Reshaping a minibinder for a halobacterial SWIM zinc finger protein

The binder in this story covers a mostly helical surface near the C-terminal end of its target, a SWIM zinc finger containing protein from Halobacteria. The patch mixes aromatic rings with acidic and basic side chains.

The target sequence, which may be one domain of the protein: MSDTEKLLEEMPPELLRGFLARELETDPDLERRLHSFLNTSDLDVYELRAEIESKYGYQTAPNFTQHEKRAESYIEKGRYRDAETIYRAMFEAMRDHLHEFDSHRGGFEHDETFQDAIASYATCIHDANLPHEEKCEYIEYCFDQWVDEHEEGGFPQHFREALWEMCTTEDDYRYWHPC

The starting binder, 71 residues long: SIEEYVEKAKNIKDNKEFIRYVSKLAFELSEEDFIEFLQKLSKNLSEKQLDLLEDFGKMMFGQYYVILKSN

Structure prediction before any mutation:
Amino acid sequence: MSDTEKLLEEMPPELLRGFLARELETDPDLERRLHSFLNTSDLDVYELRAEIESKYGYQTAPNFTQHEKRAESYIEKGRYRDAETIYRAMFEAMRDHLHEFDSHRGGFEHDETFQDAIASYATCIHDANLPHEEKCEYIEYCFDQWVDEHEEGGFPQHFREALWEMCTTEDDYRYWHPC
Amino acid sequence: SIEEYVEKAKNIKDNKEFIRYVSKLAFELSEEDFIEFLQKLSKNLSEKQLDLLEDFGKMMFGQYYVILKSN
């Protein structure tokens, strides 16, 4: 165990948090590096989506328990960008398979997981407490999905609720029409 | 004028552009003028456009949703 690891293990969590808050308030470079670290995702949504797509078999859906546990682990660590990427990969891969399975083959559970993945995605963005400028891509994405679902006769309500949850300021709502 | 806004909205073929324009007016117009706009616009929309506009009203909460449902 390094001297640094020993110090951090012995430090009360509230004292550590207080020290970091003070340093972040007075050191813009540290704040930028922390934000960059938190915003760096180890996950590629397109690779993860392709992995999930590859697990669909003839009349069988993947089990998403491991994806959900992985996303929850990221949330516990405050890595909301990694968690939202997992949920996005899930519902994007699942969209093409909605209503494909009979109820006795897990069809209701599959389609419910789709809804829950969209909701969890929105919750990740909400809980990340992003300023409007950092939320813009998420808002635009959900807006596009919402309209597309209306056009296709799908499930626009899930994306409407996602927009409602992530849009928390007047600027968020005004982004729908760029100034 | 409100009639100009309605005519412009009716001529937007792309649904994403349509809803962006309606959303813009929701923030720019007075509540009274926006209600009149919605009432006049809704009389000339396809079923899919009405569904989208009603869903927009749910998102904005309150009287806009009620207005759309009553037309």

The binder's second helix lies against the target's Phe143, Val147 and Trp176, while its fourth meets Trp146, His150 and Arg160. Every residue numbered above 100 here belongs to the target, and every swap is in the binder. All structures and binding outcomes are predictions, with no experimental measurements behind them. Each round is compared with the reference, the best design up to that point.

1. Does lysine in place of Leu52, which rests against the target's Trp146 and His150, weaken predicted binding? Yes, by a wide margin, and the starting design stays the reference. The variant has no reliable docked position. A likely reason is that leucine covers those rings with hydrocarbon, whereas lysine brings a charge that is costly to take out of water.

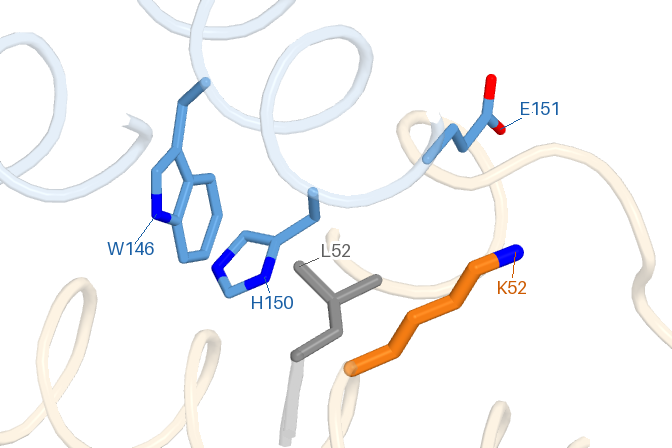
Lysine in place of Leu52 beside the target's Trp146, His150 and Glu151, with the old side chain gray, the new one orange and target residues blue. The close-ups each come from a single predicted structure, whose polar contacts are dashed; the description keeps to bonds found in a majority of the models.

2. Neither Gly62 nor Gln63 makes steady contact with the target. Can we put glutamine in place of Gly62 and alanine in place of Gln63 without losing predicted binding? Yes, it should improve, and both swaps enter the reference. Gln62 now lies against Trp164 and Ala63 against Tyr173. The binder's Ile67 also reaches Glu170, though Ser23 slips off Trp176. The fourth helix seems to gain a longer footing, perhaps helped by losing a flexible glycine, but the credit belongs to the pair.

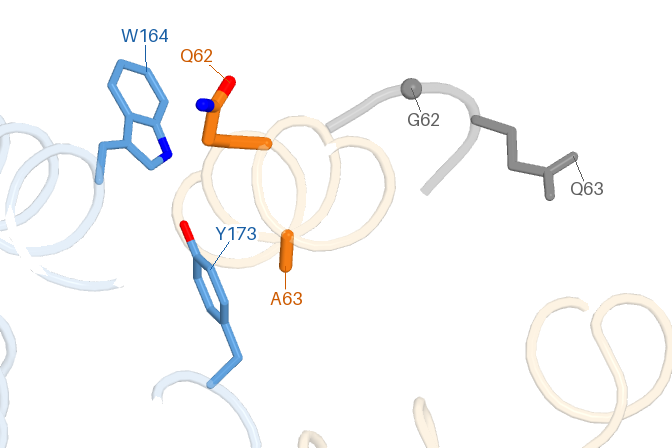
Glutamine in place of Gly62 and alanine in place of Gln63, with the target's Trp164 and Tyr173.

3. Ser23 now only grazes Trp176 and His177, while Lys24 leans on His177. True or false: threonine in place of Ser23, with asparagine in place of Lys24, weakens modelled binding? False; it barely shifts, and the reference stands. Thr23 settles against Trp176, but Asn24 only brushes His177 and Cys179, and the binder's Lys16 loses its salt bridge to Asp144. The gains and losses may simply cancel.

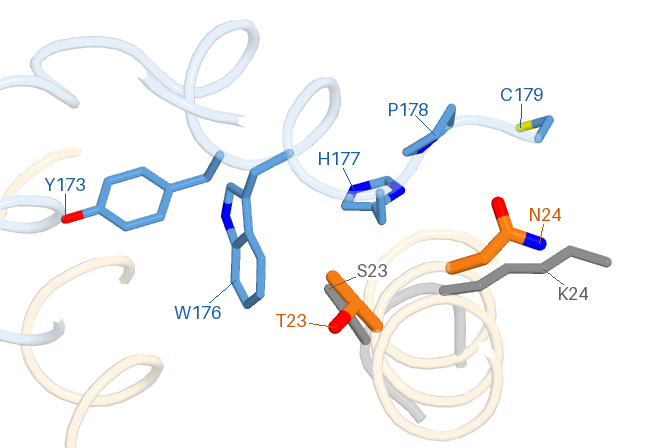
Threonine in place of Ser23 and asparagine in place of Lys24, near the target's Trp176, His177 and Cys179.

4. Phe27 rests on Arg174 and His177, and Leu52 on Trp146 and His150. If leucine in place of Phe27 and isoleucine in place of Leu52 were the only differences, would predicted binding stay the same? No, it would fall, so neither is kept. Leu27 retains only Arg174 and Ile52 only His150, although the binder's Lys48 picks up Glu151. Both replacements are hydrophobic, which suggests that shape matters too, in at least one of these spots.

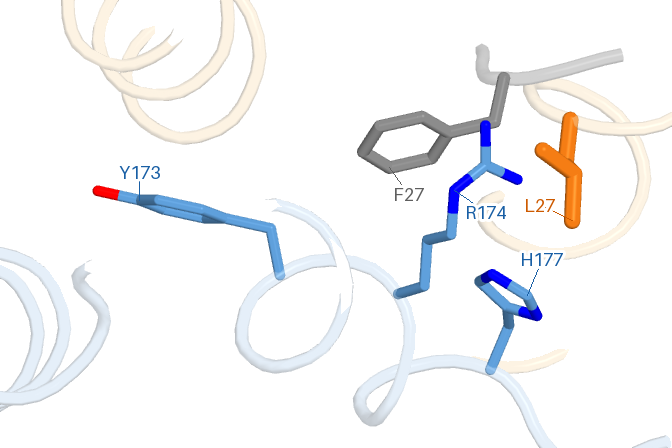
Leucine in place of Phe27, with the target's Tyr173, Arg174 and His177.

5. Might alanine in place of Val22, a residue with no lasting target contact, make for a weaker binder in the model? It is predicted to be stronger, in fact, and Ala22 joins the reference. The alanine makes no steady contact either. Elsewhere, Ser23 regains Trp176, while Phe27 lets go of His177 and Val66 of Tyr173. These shifts do not explain the gain, though alanine does suit a helix better than valine.

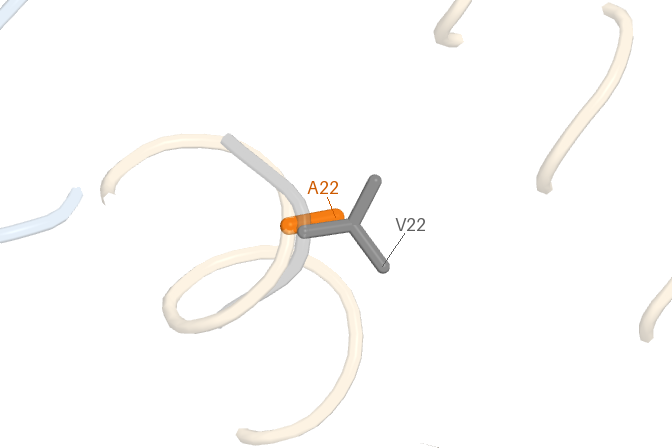
Alanine in place of Val22, with no target residue close enough to be drawn.

6. Ile19 sits against Phe143 and Trp146, and Leu52 against Trp146 and His150. Is it safe to put lysine in place of Ile19 and methionine in place of Leu52? No, predicted binding drops sharply, and both are discarded. No convincing complex emerges. A charge pressed against aromatic rings is the natural suspect, but methionine's different shape could contribute as well.

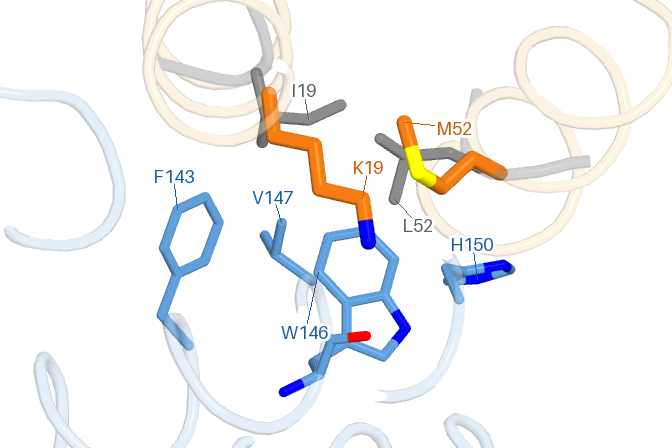
Lysine in place of Ile19 and methionine in place of Leu52, with the target's Phe143, Trp146, Val147 and His150.

7. Phe56 touches both Trp146 and Trp176. True or false: tryptophan in place of Phe56 lowers predicted binding? True, so the reference is unchanged. Trp56 holds on to Trp146 but loses Trp176. The fused double ring probably cannot sit where a six-membered ring reaches both partners, so extra aromatic area buys nothing here.

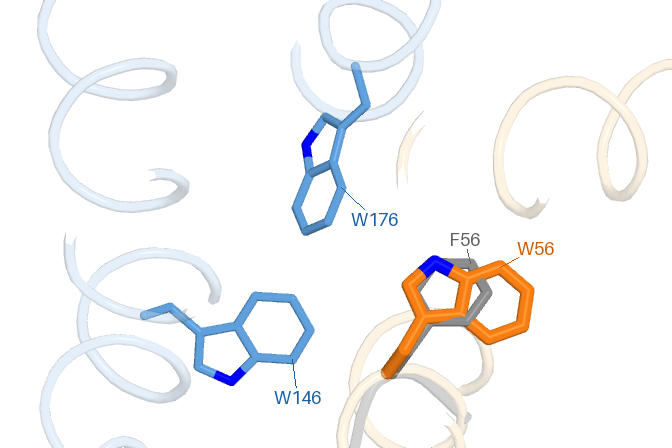
Tryptophan in place of Phe56, with the target's Trp146 and Trp176.

8. Asn15 hydrogen-bonds to Glu151 and rests against it, while Ser23 lies on Trp176. With histidine in place of Asn15 and alanine in place of Ser23, would computed binding be unchanged? No, it would decrease, and the pair is set aside. His15 still touches Glu151 but without the hydrogen bond, and Ala23 leaves Trp176 and merely skims His177. Either loss could account for the decline.

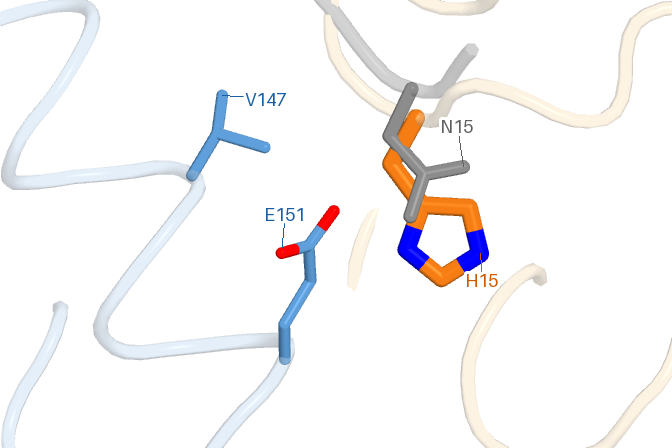
Histidine in place of Asn15, with the target's Val147 and Glu151.

9. Asp51 hardly reaches His150, whereas Met59 meets Arg160, Leu163, Trp164 and Trp176. Would isoleucine in place of both Asp51 and Met59 weaken predicted binding? On the contrary, it strengthens it, and both carry forward. Ile51 remains at the fringe of His150. Ile59 keeps Arg160 and Trp176 and trades Leu163 and Trp164 for Trp146 and Tyr173, while Ser23 eases off Trp176. A compact, branched side chain may fit well among these rings, though removing an acid near an acid-rich surface could also help.

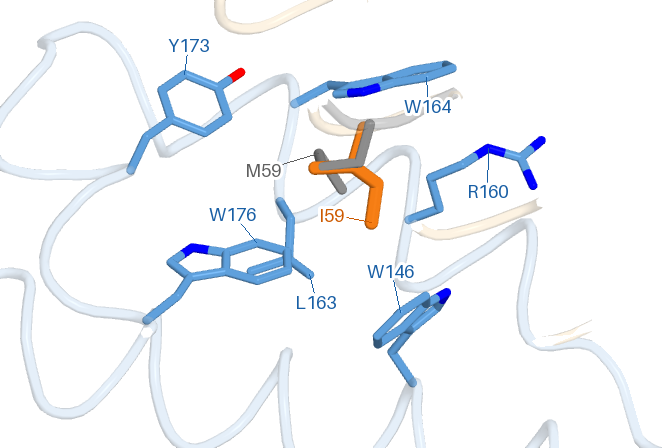
Isoleucine in place of Met59, with the target's Trp146, Arg160, Leu163, Trp164, Tyr173 and Trp176.

10. Lys16 lies along Phe143, Asp144 and Val147 and forms salt bridges with Asp144 and Asp148. Ser23 sits just at the edge of Tyr173, Trp176 and His177. Can asparagine in place of Lys16 and threonine in place of Ser23 go in at no predicted cost? No, binding likely drops, so both stay out. Asn16 keeps Phe143 and Val147 but offers only a hydrogen bond to Asp144. Thr23 reaches Trp176 and Phe27 gains Glu170, while Phe56 loses Trp146. Since Thr23 was tolerated in round 3, the missing positive charge is the likelier cause.

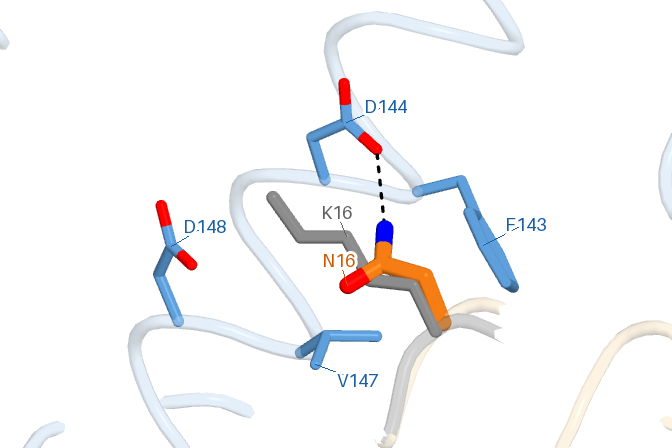
Asparagine in place of Lys16, with the target's Phe143, Asp144, Val147 and Asp148.

11. Lys16 has those same partners, including Asp144 and Asp148, and Lys24 rests on His177. True or false: tryptophan in place of Lys16, with methionine in place of Lys24, weakens the modelled interaction? True, and severely; the reference keeps its lysines. The variant cannot be placed on the target with confidence. Tryptophan is bulky and cannot pair with the aspartates, which may matter more than the change at position 24, where round 3 tolerated losing lysine.

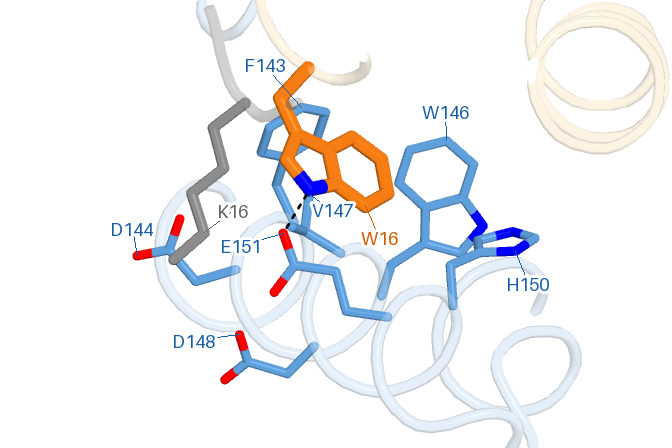
Tryptophan in place of Lys16, among target residues including Phe143, Asp144, Val147 and Asp148.

12. Ser23 only brushes Tyr173, Trp176 and His177, and Phe56 spans Trp146 and Trp176. If we put asparagine in place of Ser23 and tyrosine in place of Phe56, would predicted binding remain level? No, it would rise, and this becomes the reference. Asn23 hydrogen-bonds to the backbone of Tyr173 and lies against Trp176, while Tyr56 keeps both tryptophans. The amide's longer reach is an appealing explanation, but tyrosine's added hydroxyl may share the credit.

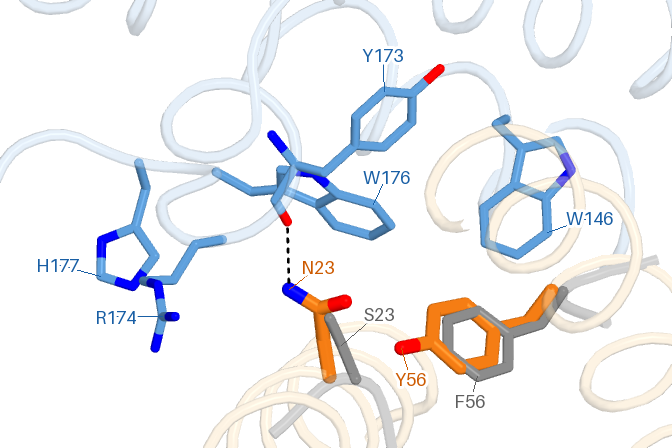
Asparagine in place of Ser23 and tyrosine in place of Phe56, with the target's Trp146, Tyr173 and Trp176.

13. Glu32 has no regular target partner, and Lys58 lies against Arg160, positive charge beside positive charge. Do aspartate in place of Glu32 and leucine in place of Lys58 weaken predicted binding? No, it comes out about equivalent, and neither is adopted. Asp32 also makes no steady contact, and Leu58 rests on Arg160 without the like charge. That repulsion may have cost little, perhaps because the binder's Asp55 already pairs with the arginine.

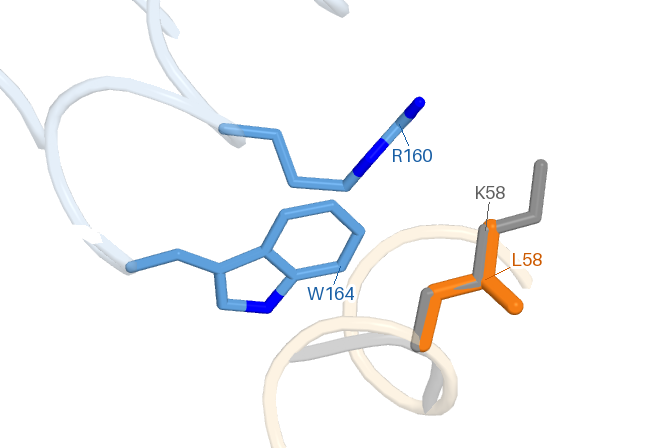
Leucine in place of Lys58, with the target's Arg160 and Trp164.

14. Asn23 holds the Tyr173 backbone and touches Trp176, while Leu52 covers Trp146 and His150. Can we afford serine in place of Asn23 along with valine in place of Leu52? No, binding is expected to fall steeply, and the reference stays. The model finds no dependable arrangement for the two proteins. Earlier references docked with Ser23, so suspicion falls mainly on valine, which may be too short to cover the rings.

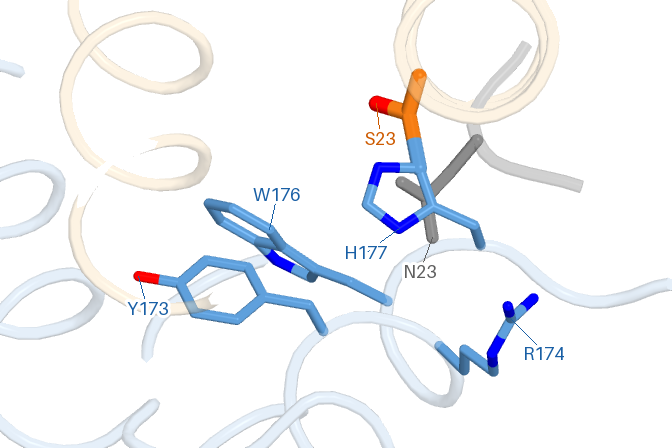
Serine in place of Asn23, with the target's Tyr173, Arg174, Trp176 and His177.

15. Phe27 now lies on Tyr173 and Arg174, and Ile51 just skirts His150. True or false: tyrosine in place of Phe27, with leucine in place of Ile51, gives a weaker predicted binder? True, and neither swap is retained. Tyr27 and Leu51 make the same contacts as their predecessors, so the contacts leave this decline unexplained.

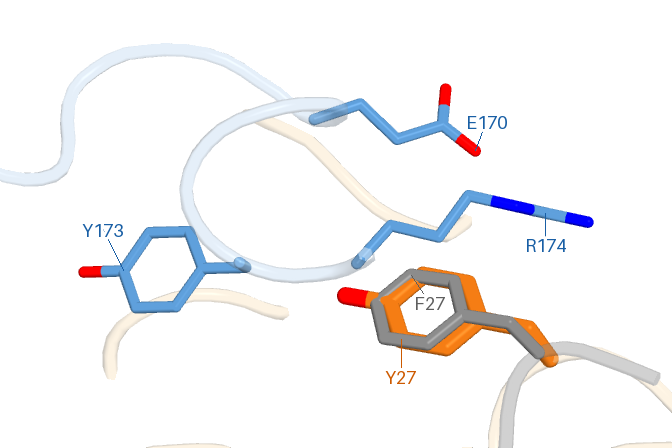
Tyrosine in place of Phe27, with the target's Glu170, Tyr173 and Arg174.

16. Lys16 runs along Phe143, Asp144 and Val147 and pairs with Asp148, while Ile59 nestles among Trp146, Arg160, Tyr173 and Trp176. Would methionine in place of Lys16 and aspartate in place of Ile59 leave computed binding as it is? No, it would plunge, and both are dropped. No trustworthy binding mode appears. Methionine cannot form the salt bridge, and aspartate puts a charge in a largely aromatic pocket, apparently without rescue from Arg160. Either could be responsible.

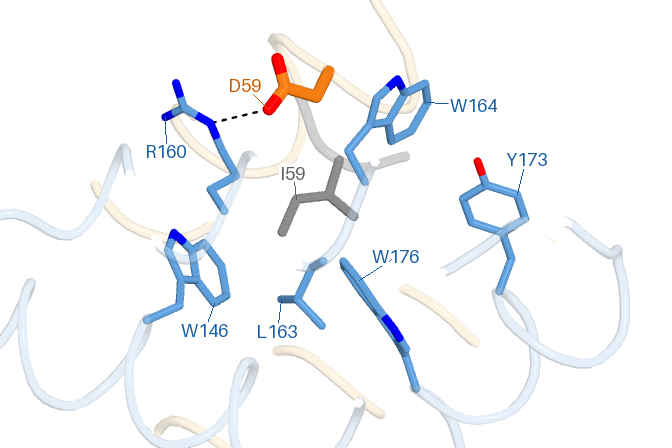
Aspartate in place of Ile59, with target residues including Trp146, Arg160, Tyr173 and Trp176.

17. Leu68 makes no sustained contact with the target. Does aspartate in place of Leu68 weaken predicted binding? No, it is much the same, and the reference keeps leucine. Asp68 finds no steady partner either, which probably explains why such a large change in chemistry has so little effect.

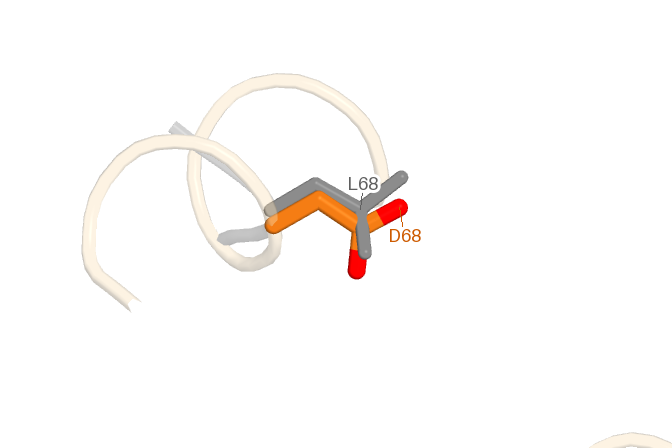
Aspartate in place of Leu68, with no target residue near enough to be drawn.

18. Ile19 contacts Phe143 and Trp146, and Ile59 contacts Trp146, Arg160, Tyr173 and Trp176. Can we use valine in place of Ile19 and lysine in place of Ile59 without giving up predicted binding? No, the expected loss is large, and neither is kept. The docking becomes too uncertain to read contacts from. Lysine would bring a positive charge among the rings and next to Arg160, while the shorter valine may leave a gap.

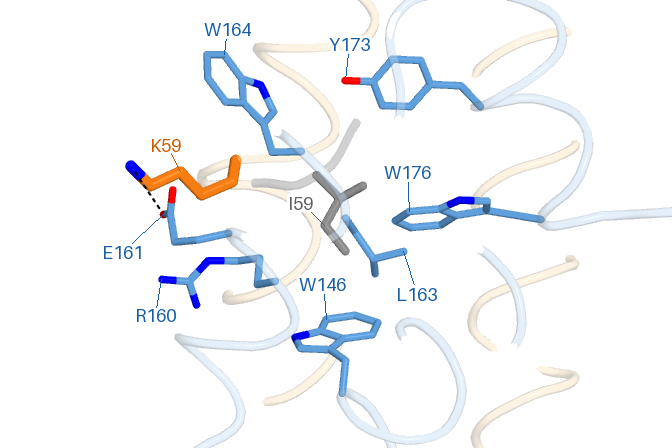
Lysine in place of Ile59, with target residues including Trp146, Arg160, Tyr173 and Trp176.

The best design overall is the reference from round 12: SIEEYVEKAKNIKDNKEFIRYANKLAFELSEEDFIEFLQKLSKNLSEKQLILLEDYGKIMFQAYYVILKSN

It differs from the start by Ala22, Asn23, Ile51, Tyr56, Ile59, Gln62 and Ala63. It is predicted to bind far better than the starting design, and its modelled interface is confident.

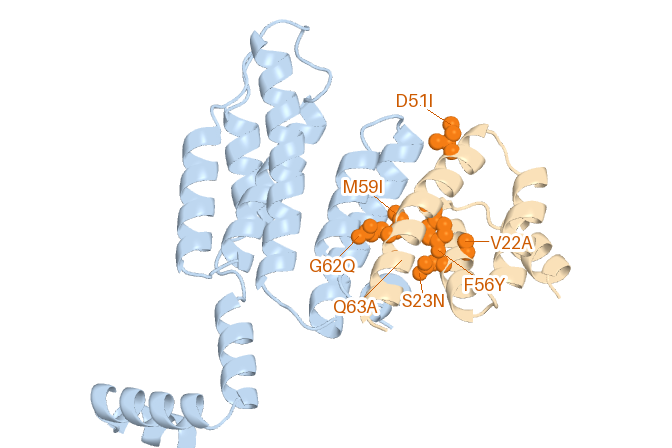
The whole final complex, with the target pale blue, the binder pale orange and the side chains that differ from the start as orange spheres.

So what does this target want? The predictions favor well-fitted, uncharged side chains over its aromatic center: Ile19 on Phe143 and Trp146, Leu52 on Trp146 and His150, tyrosine or phenylalanine at position 56 across Trp146 and Trp176, and Ile59 among Trp146, Tyr173 and Trp176. Phe27 on Tyr173 and Arg174, and Gln62 and Ala63 on Trp164 and Tyr173, extend that cover. Alanine is favored at position 22, outside the interface.

Around the center, the predictions favor matched polar partners: Lys16 by Asp144 and Asp148, Asn15 at Glu151, and Asn23 at the Tyr173 backbone. Asp55, never varied, hydrogen-bonds to Trp146 and His150 and pairs with Arg160. Positions 32, 58 and 68 look more forgiving.

Many of these preferences come from paired swaps, so the individual effects remain uncertain. With that caution, the predictions argue against charges at positions 19, 52 and 59, tryptophan at 56, and giving up Lys16 or Leu52, even when the leucine's replacement is also hydrophobic.